Biochemist: The target is a PQQ enzyme-like repeat protein from Sulfurisoma sediminicola, or possibly one domain of it: MFMFLLLDTRTGQITQVQWNIETEKRFTEPLNLKPLVADGKPGRFTLYPTQNVYTFILLDQVSGNSWQVQWGKNPLITPIN

The starting antibody Fv, numbered sequentially along each chain, is: VH: QVQLQQSGPELVRPGASVKMSCKASGYTFTDYAMHWVKQRPGQALEWIGMINPRSGSTTLNQKFRGKATLNVDKSSNTAYMQLSSLTSEDSAVYYCARGGVILVYWGQGTTLTVSS VL: DIQMTQSPASLSASVGETVTITCRASENSGIRVTWYQQKQGKSPQLLVYNNAYLDEGVPSRFSGSGSGTQFSLKINSLQPEDFGGYFCQHGKFLSSTFGGGTKLEVK

Modelled complex:
Amino acid sequence: MFMFLLLDTRTGQITQVQWNIETEKRFTEPLNLKPLVADGKPGRFTLYPTQNVYTFILLDQVSGNSWQVQWGKNPLITPIN
Amino acid sequence: QVQLQQSGPELVRPGASVKMSCKASGYTFTDYAMHWVKQRPGQALEWIGMINPRSGSTTLNQKFRGKATLNVDKSSNTAYMQLSSLTSEDSAVYYCARGGVILVYWGQGTTLTVSS
Amino acid sequence: DIQMTQSPASLSASVGETVTITCRASENSGIRVTWYQQKQGKSPQLLVYNNAYLDEGVPSRFSGSGSGTQFSLKINSLQPEDFGGYFCQHGKFLSSTFGGGTKLEVK
């Protein structure tokens, strides 16, 4: 069983995807429904892993703003600022 | 249109302090980090540090700790850098630049001359 | 901290030639390189970000490449306006480092 995050690098939108060989255990879930910026640039957003496997840092490379991203049962995107 | 207008050239004596400014326009000031970069004549760019204008939180290159202090004034959309205990090694052009990891917009530079 | 070693420090070339400038990172930790052009007496301007993405309006004769610890900026068919300074940069969360720069001069 594998989980991964899909990041739209232009908009900062993240979808969590759980893959499993058993089809009924697969799912996708968007973490944020709206673009974080109106005028995104390709590659503007990136994810950094942390020591906590459930937590990533989302970085806007153009603004310097960042968010804590938590995936799993209760996913969250929260500004770090 | 995004503009970063820096304060004019400074001529100061060793041991003094100087405060230079970077006035931003054409965007929401608190949405973007501001960086400061040093360039001595004919030399490489050297990163001084950055400030988050929303919180005032700063991060400095260790080489500039105790030398540079970064501040913002949100009401005037202006970033400031103060350099203290000036020596001839501080003579350089200083740039402000807006961005995160990618520095998309740069000011025109402020020339600092430290002379006896 | 990650060091960025840029080479060559200076380079002479003629209009129409192809040149390559390199940057090497001191360690492989997901390095993403940004390239800036700085013409004499001017502030830096963004050329390339994330190793290989051209900024808007940058001519296609510029290209960035590289991964791991080795990165390059290539300028095909040099034009007169291309002479000047070039700098690589690596930034990470809350820090930034520039390479030593390359001065590209007309032969």

Structural biologist: All structures and binding effects here are predicted by computation rather than measured.

Biochemist: The first step is VL A52D + VL D55W. A52 has no steady contact, while D55 forms a salt bridge with target K41. What happens?

Structural biologist: The pair is expected to help and becomes the incumbent. W55 lies against K41, and neighboring VL E56 takes over the salt bridge, which may offset the lost charge. D52 makes no steady contact.

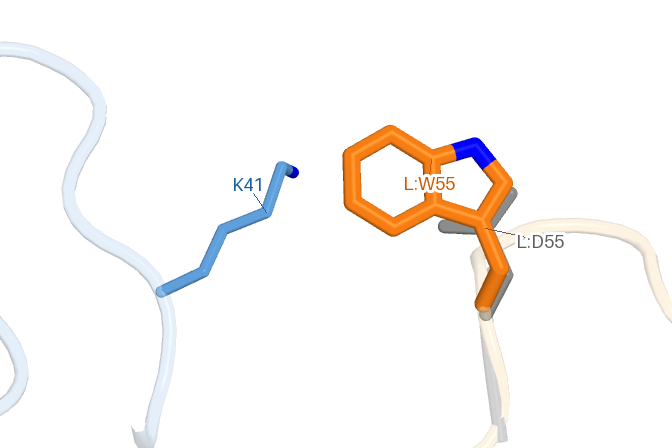
VL D55W beside target K41, with old side chains gray, new ones orange and target residues blue throughout the close-ups. Throughout, dashed lines are the polar contacts of just the one model drawn; the text follows the consensus of the predictions, so the two can differ.

Biochemist: Next is VH A33Y + VL I31N. A33 hydrogen-bonds to target S63, backbone to backbone, and I31 has no regular partner.

Structural biologist: This is computed to be favorable, and both swaps carry forward. Y33 keeps the backbone bond and also rests on target G64. N31 stays unengaged, but adjacent VL R32 gains contact with target L47 and Y48. Either loop could supply the benefit.

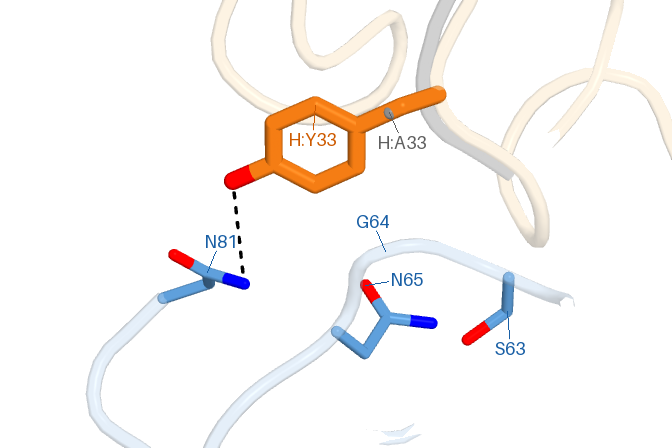
VH A33Y with target S63, G64, N65 and N81.

Biochemist: What about VH G100N + VL F93G? G100, in CDR-H3, bonds to the backbone of target Q61 and V62, and F93 leans on target Y48, I57 and S66.

Structural biologist: It is predicted to be highly deleterious, with no reliable binding arrangement. A side chain at 100 may crowd the closely paired backbones, while glycine at 93 removes an aromatic contact. The incumbent stays.

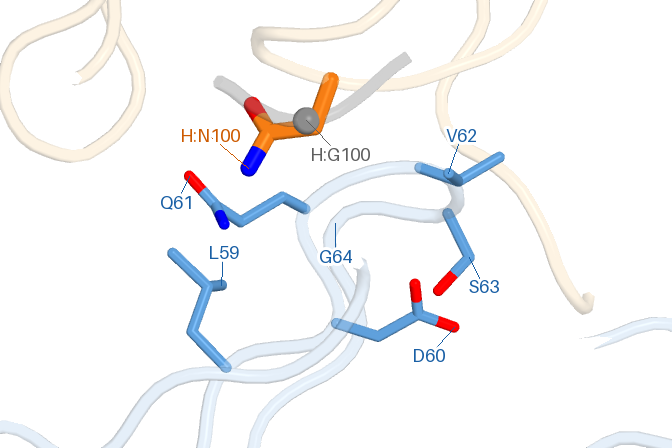
VH G100N with target residues L59 through G64.

Biochemist: And VH Y33A + VH G100P? Y33 meets target S63 and G64, and G100 pairs with the Q61 and V62 backbone.

Structural biologist: That is expected to hurt badly, and the complex becomes uncertain. The starting design docks with A33, so I suspect the proline, which lacks an amide hydrogen and restricts the backbone's shape.

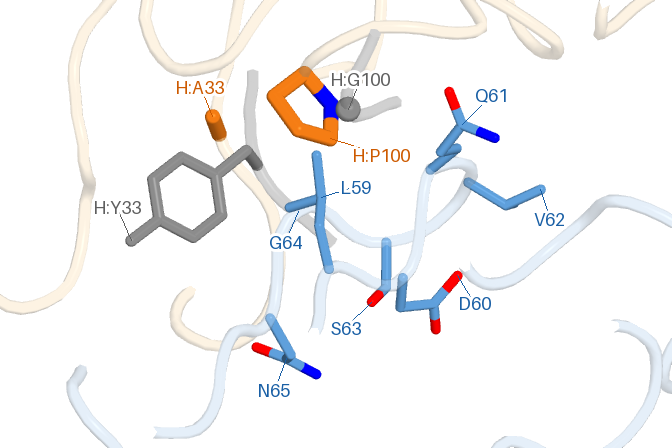
VH G100P and VH Y33A with target residues L59 through N65.

Biochemist: Then comes VH G100Y + VH I102S. Both original residues bond to the target Q61 backbone, G100 also to V62, and I102 nestles against Q61.

Structural biologist: The prediction is strongly unfavorable, again without a trustworthy placement. Tyrosine may not fit where glycine sits, and serine gives up isoleucine's nonpolar surface.

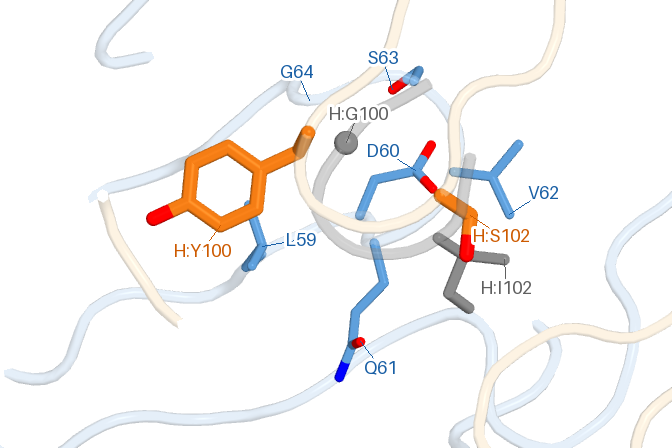
VH G100Y and VH I102S with target residues L59 through G64.

Biochemist: How does VH V101A + VL Y53R + VL K92R fare? V101 bonds to the target Q61 backbone, Y53 covers target P42 and G43, and K92 grazes target Y48.

Structural biologist: It is predicted to be harmful, so the incumbent holds. A101 keeps its bond and touches Q61, and R92 still just grazes Y48. R53 retains P42, but both it and VL Y49 lose G43. A flat ring may cover that turn better, though the swaps aren't separated.

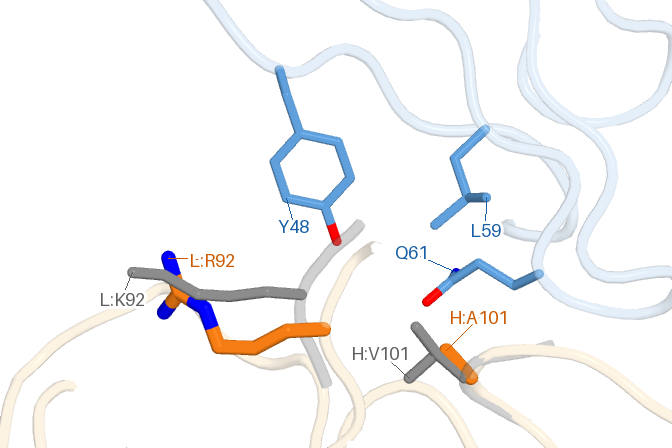
VH V101A and VL K92R with target Y48, L59 and Q61.

Biochemist: Consider VL R32K + VL W55A. R32 hydrogen-bonds to target T46, Y48 and the L47 backbone, and W55 lies against K41.

Structural biologist: This is predicted to be neutral and isn't adopted. K32 only brushes target T46 and Q61, A55 loses K41, and VL F93 shifts from target Y48 to L59. The contacts don't explain why so much loss costs so little.

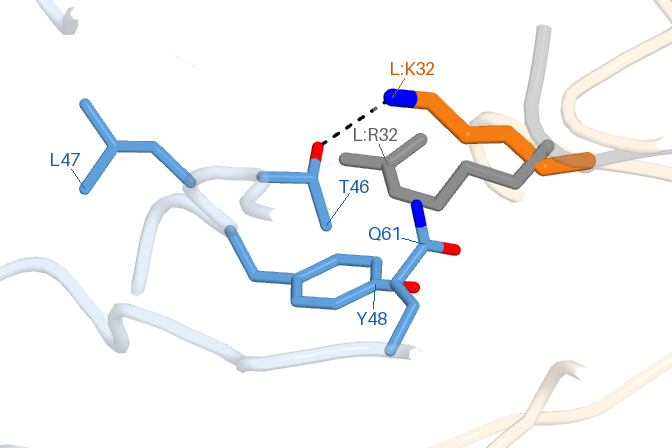
VL R32K with target T46, L47, Y48 and Q61.

Biochemist: What of VH Y32R + VH V101S? Y32 rests on target V62 and S63, and V101 has its backbone bond to Q61.

Structural biologist: The pair is computed to be very unfavorable. R32 keeps S63 but loses V62 and brings positive charge close to target R44, so repulsion is a plausible cause. S101 adds a hydrogen bond to Q61, which doesn't rescue the design.

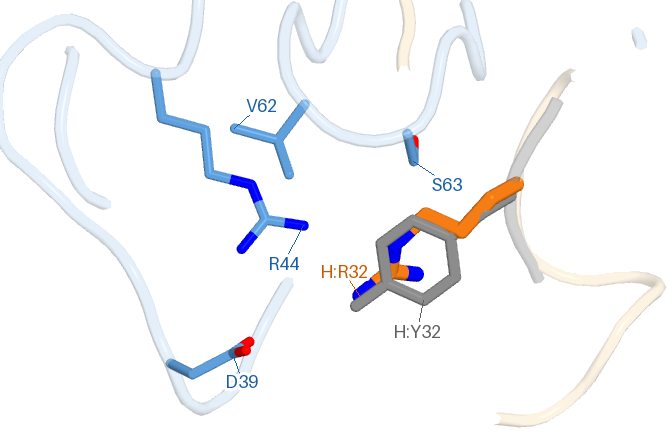
VH Y32R with target D39, R44, V62 and S63.

Biochemist: Now take VH V104D + VL W55D + VL S96A. Only W55 has a steady partner, target K41.

Structural biologist: These are predicted to be beneficial together and form the new incumbent. D55 restores its salt bridge with K41, D104 skims target V62, and A96 has no lasting contact. VH Y32 gains a hydrogen bond to target R44, while VL R32 loosens its hold on L47 and Y48. Extra negative charge may suit the basic K41 and R44, but since the first step improves while removing D55, the bridge alone can't take the credit.

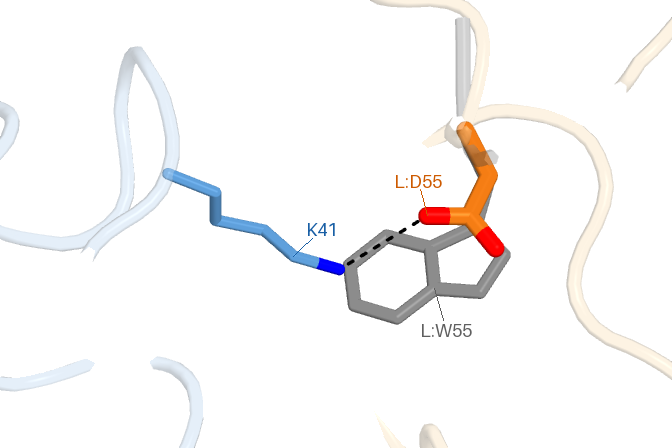
VL W55D beside target K41.

Biochemist: Next, VH R54Y + VL D55S. R54 lightly touches target N65 and N81, and D55 pairs with K41.

Structural biologist: They are expected to hurt, and aren't kept. Neither new residue holds a steady contact, and VL F93 slips off target Y48 and I57. Serine offers K41 neither a charge nor a broad surface, though losing R54 could also matter.

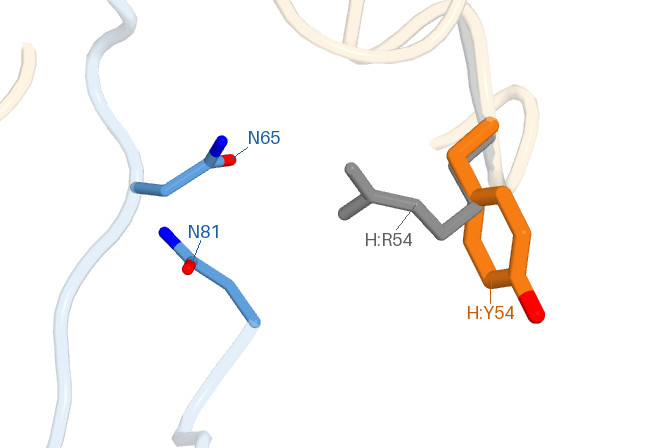
VH R54Y with target N65 and N81.

Biochemist: And VH R54D + VH G99D + VH V101Y? R54 is at the fringe near target N65 and N81, G99 skims V62, S63 and G64, and V101 bonds to the Q61 backbone.

Structural biologist: The combination is predicted to be severely harmful, and no dependable complex emerges. Larger side chains on either side of G100 might disrupt the backbone pairing, but that is only an inference.

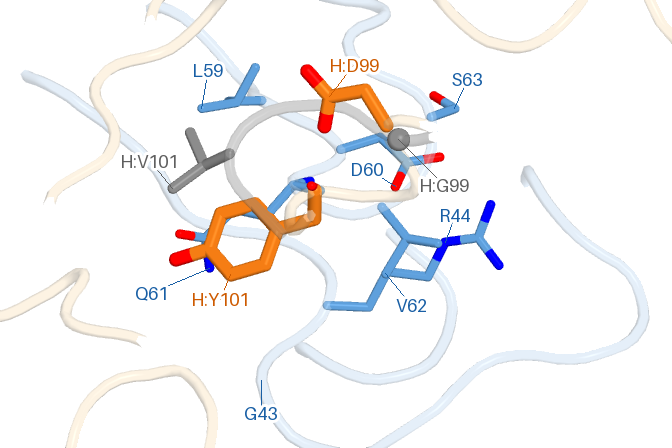
VH V101Y and VH G99D, laid onto the earlier design's pose, with target G43, R44 and L59 through S63.

Biochemist: What happens with VH Y33A + VL Y53F? Besides its S63 backbone bond, Y33 now touches target G64 and hydrogen-bonds to N81. Y53 covers P42 and G43.

Structural biologist: That is computed to be unfavorable. A33 keeps only the backbone bond, and F53 keeps only P42. Both trims shrink the contact surface, which probably accounts for the decline.

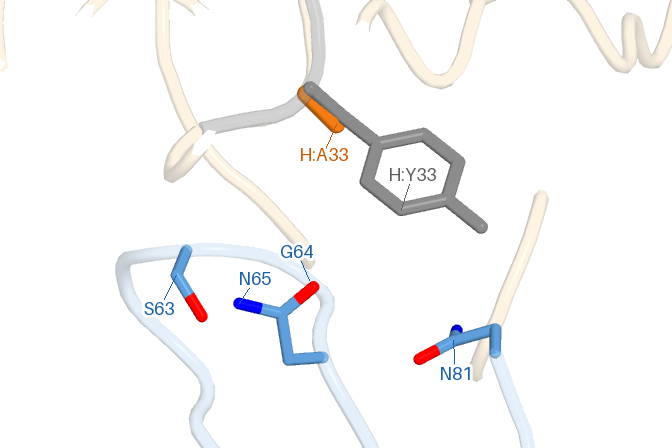
VH Y33A with target S63, G64, N65 and N81.

Biochemist: How about VH Y33R + VL N50L? Y33 engages target S63, G64 and N81, while N50 hydrogen-bonds to target Q61 and the G43 backbone.

Structural biologist: It is predicted to be deleterious. R33 keeps S63 and bonds to N65 and the G64 backbone, but loses N81. L50 touches G43 and Q61 without hydrogen bonding, and VH G100 loses its bond to Q61. Leucine may leave polar groups there unsatisfied, despite the arginine's new bonds.

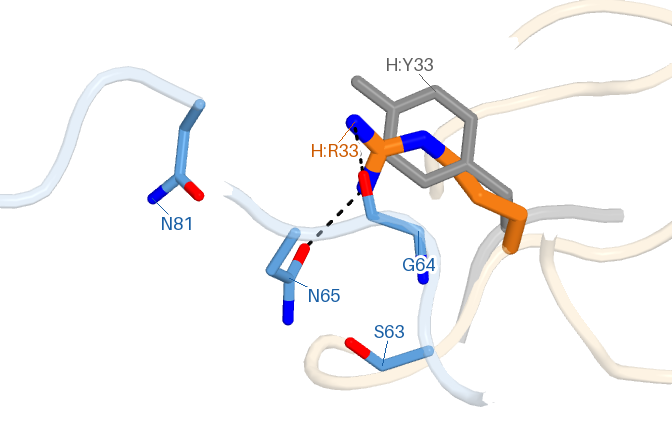
VH Y33R with target S63, G64, N65 and N81.

Biochemist: Then there is VL Y49H + VL N50P. Y49, a framework residue, lies along target K41 and bonds to the P42 backbone. N50 links G43 and Q61.

Structural biologist: This is expected to hurt greatly. H49 has no stable contact, P50 hardly reaches Q61, and VL Y53 loses G43. Histidine is probably too short to replace tyrosine's hydroxyl, and proline lacks asparagine's side-chain amide.

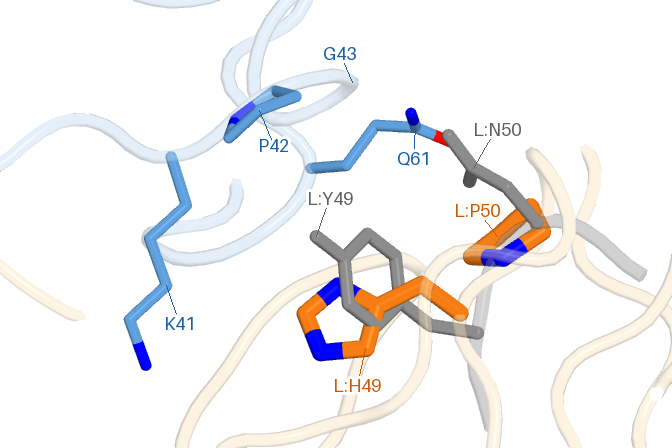
VL Y49H and VL N50P with target K41, P42, G43 and Q61.

Biochemist: What about VH Y33A + VH G100L? Y33 spans target S63, G64 and N81, and G100 pairs with Q61 and V62.

Structural biologist: The result is computed to be deeply unfavorable, with no convincing docked structure. Other designs with A33 still dock, so leucine is the likelier problem. Asparagine, proline, tyrosine and leucine at 100 all accompany this collapse, suggesting a need for glycine's small size or flexibility.

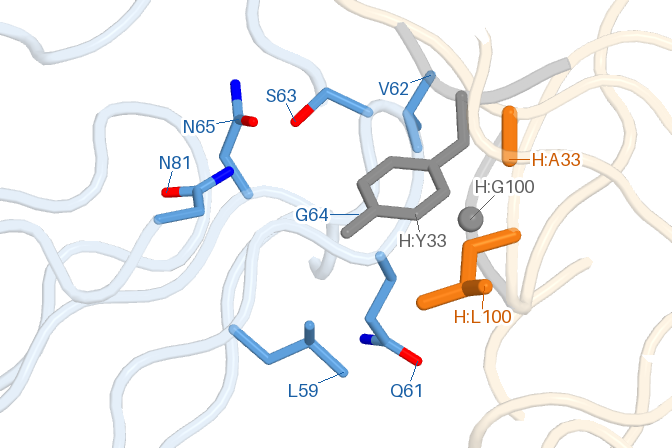
VH G100L and VH Y33A with target L59, Q61 through N65, and N81.

Biochemist: And VH D31L + VL N31L? VH D31 bonds to target N65 through its backbone, while VL N31 has no steady partner.

Structural biologist: They are predicted to be harmless but bring no gain, so the incumbent stands. VH L31 keeps the bond, which doesn't need a particular side chain. VL L31 reaches target Y48, perhaps balancing VL Y53's loss of G43 and VL F93's loss of I57.

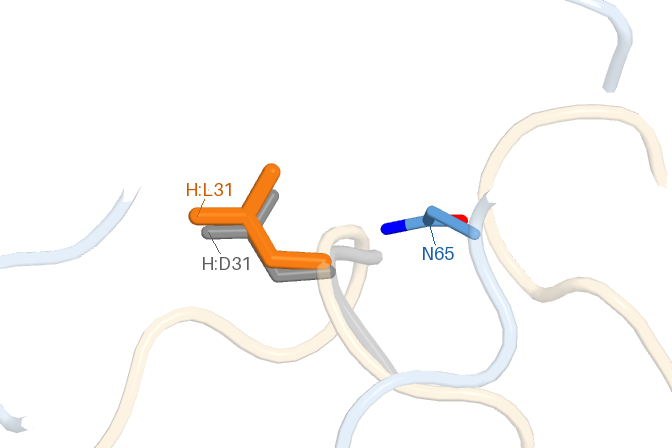
VH D31L beside target N65.

Biochemist: What does VH G99P + VL Y53R do? G99 lightly contacts target V62, S63 and G64, and Y53 sits over P42 and G43.

Structural biologist: It is expected to hurt severely, leaving the binding arrangement unresolved. The earlier R53 variant still docks, so I suspect proline distorts CDR-H3 beside the paired backbone.

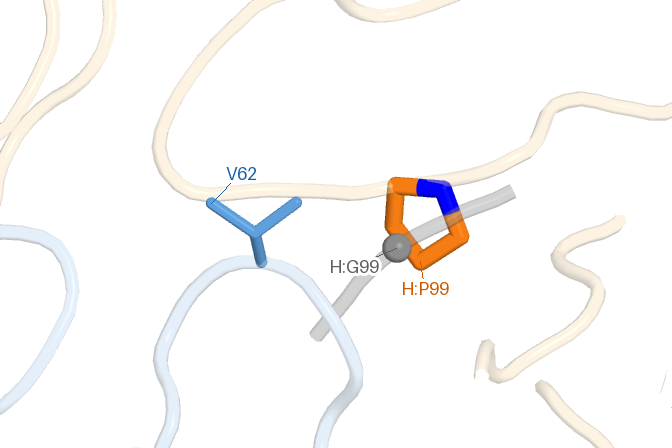
VH G99P, laid onto the earlier design's pose, beside target V62.

Biochemist: Which design comes out best overall?

Structural biologist: The incumbent from the ninth step, carrying VH A33Y + VH V104D + VL I31N + VL A52D + VL S96A, with VL D55 restored. It is predicted to bind far better than the start, with moderate confidence in the interface.

Its sequence is: VH: QVQLQQSGPELVRPGASVKMSCKASGYTFTDYYMHWVKQRPGQALEWIGMINPRSGSTTLNQKFRGKATLNVDKSSNTAYMQLSSLTSEDSAVYYCARGGVILDYWGQGTTLTVSS VL: DIQMTQSPASLSASVGETVTITCRASENSGNRVTWYQQKQGKSPQLLVYNNDYLDEGVPSRFSGSGSGTQFSLKINSLQPEDFGGYFCQHGKFLSATFGGGTKLEVK

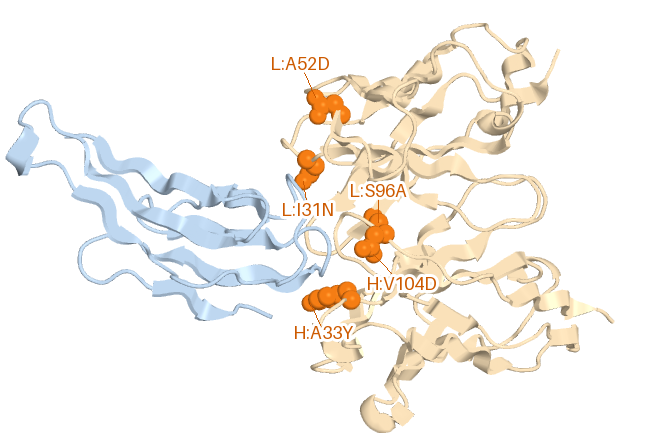
The whole final complex, with the target pale blue, the binder pale orange and side chains that differ from the start as orange spheres.

Biochemist: So what does this target want from a binder?

Structural biologist: The predictions favor backbone pairing with target Q61 to S63, supplied by VH G100, V101, I102 and Y33. They favor glycine at VH 99 and 100, and branched nonpolar side chains at 101 and 102. Tyrosines suit VH 32, against target R44, V62 and S63, and VH 33, reaching G64 and N81.

On VL, they favor tyrosines at 49 and 53 over target K41 to G43, asparagine at 50 to link G43 and Q61, and an aromatic at 93 against Y48, I57 and L59. Target K41 appears to suit a nearby acid, D55 in the best design. Position 31 on either chain and VL 32 look more tolerant.

The predictions argue against bulk or proline at VH 99 and 100, positive charge near target R44, and loss of hydrogen bonding at VL 49 and 50. Because every step combines swaps, these preferences for individual positions remain inferences.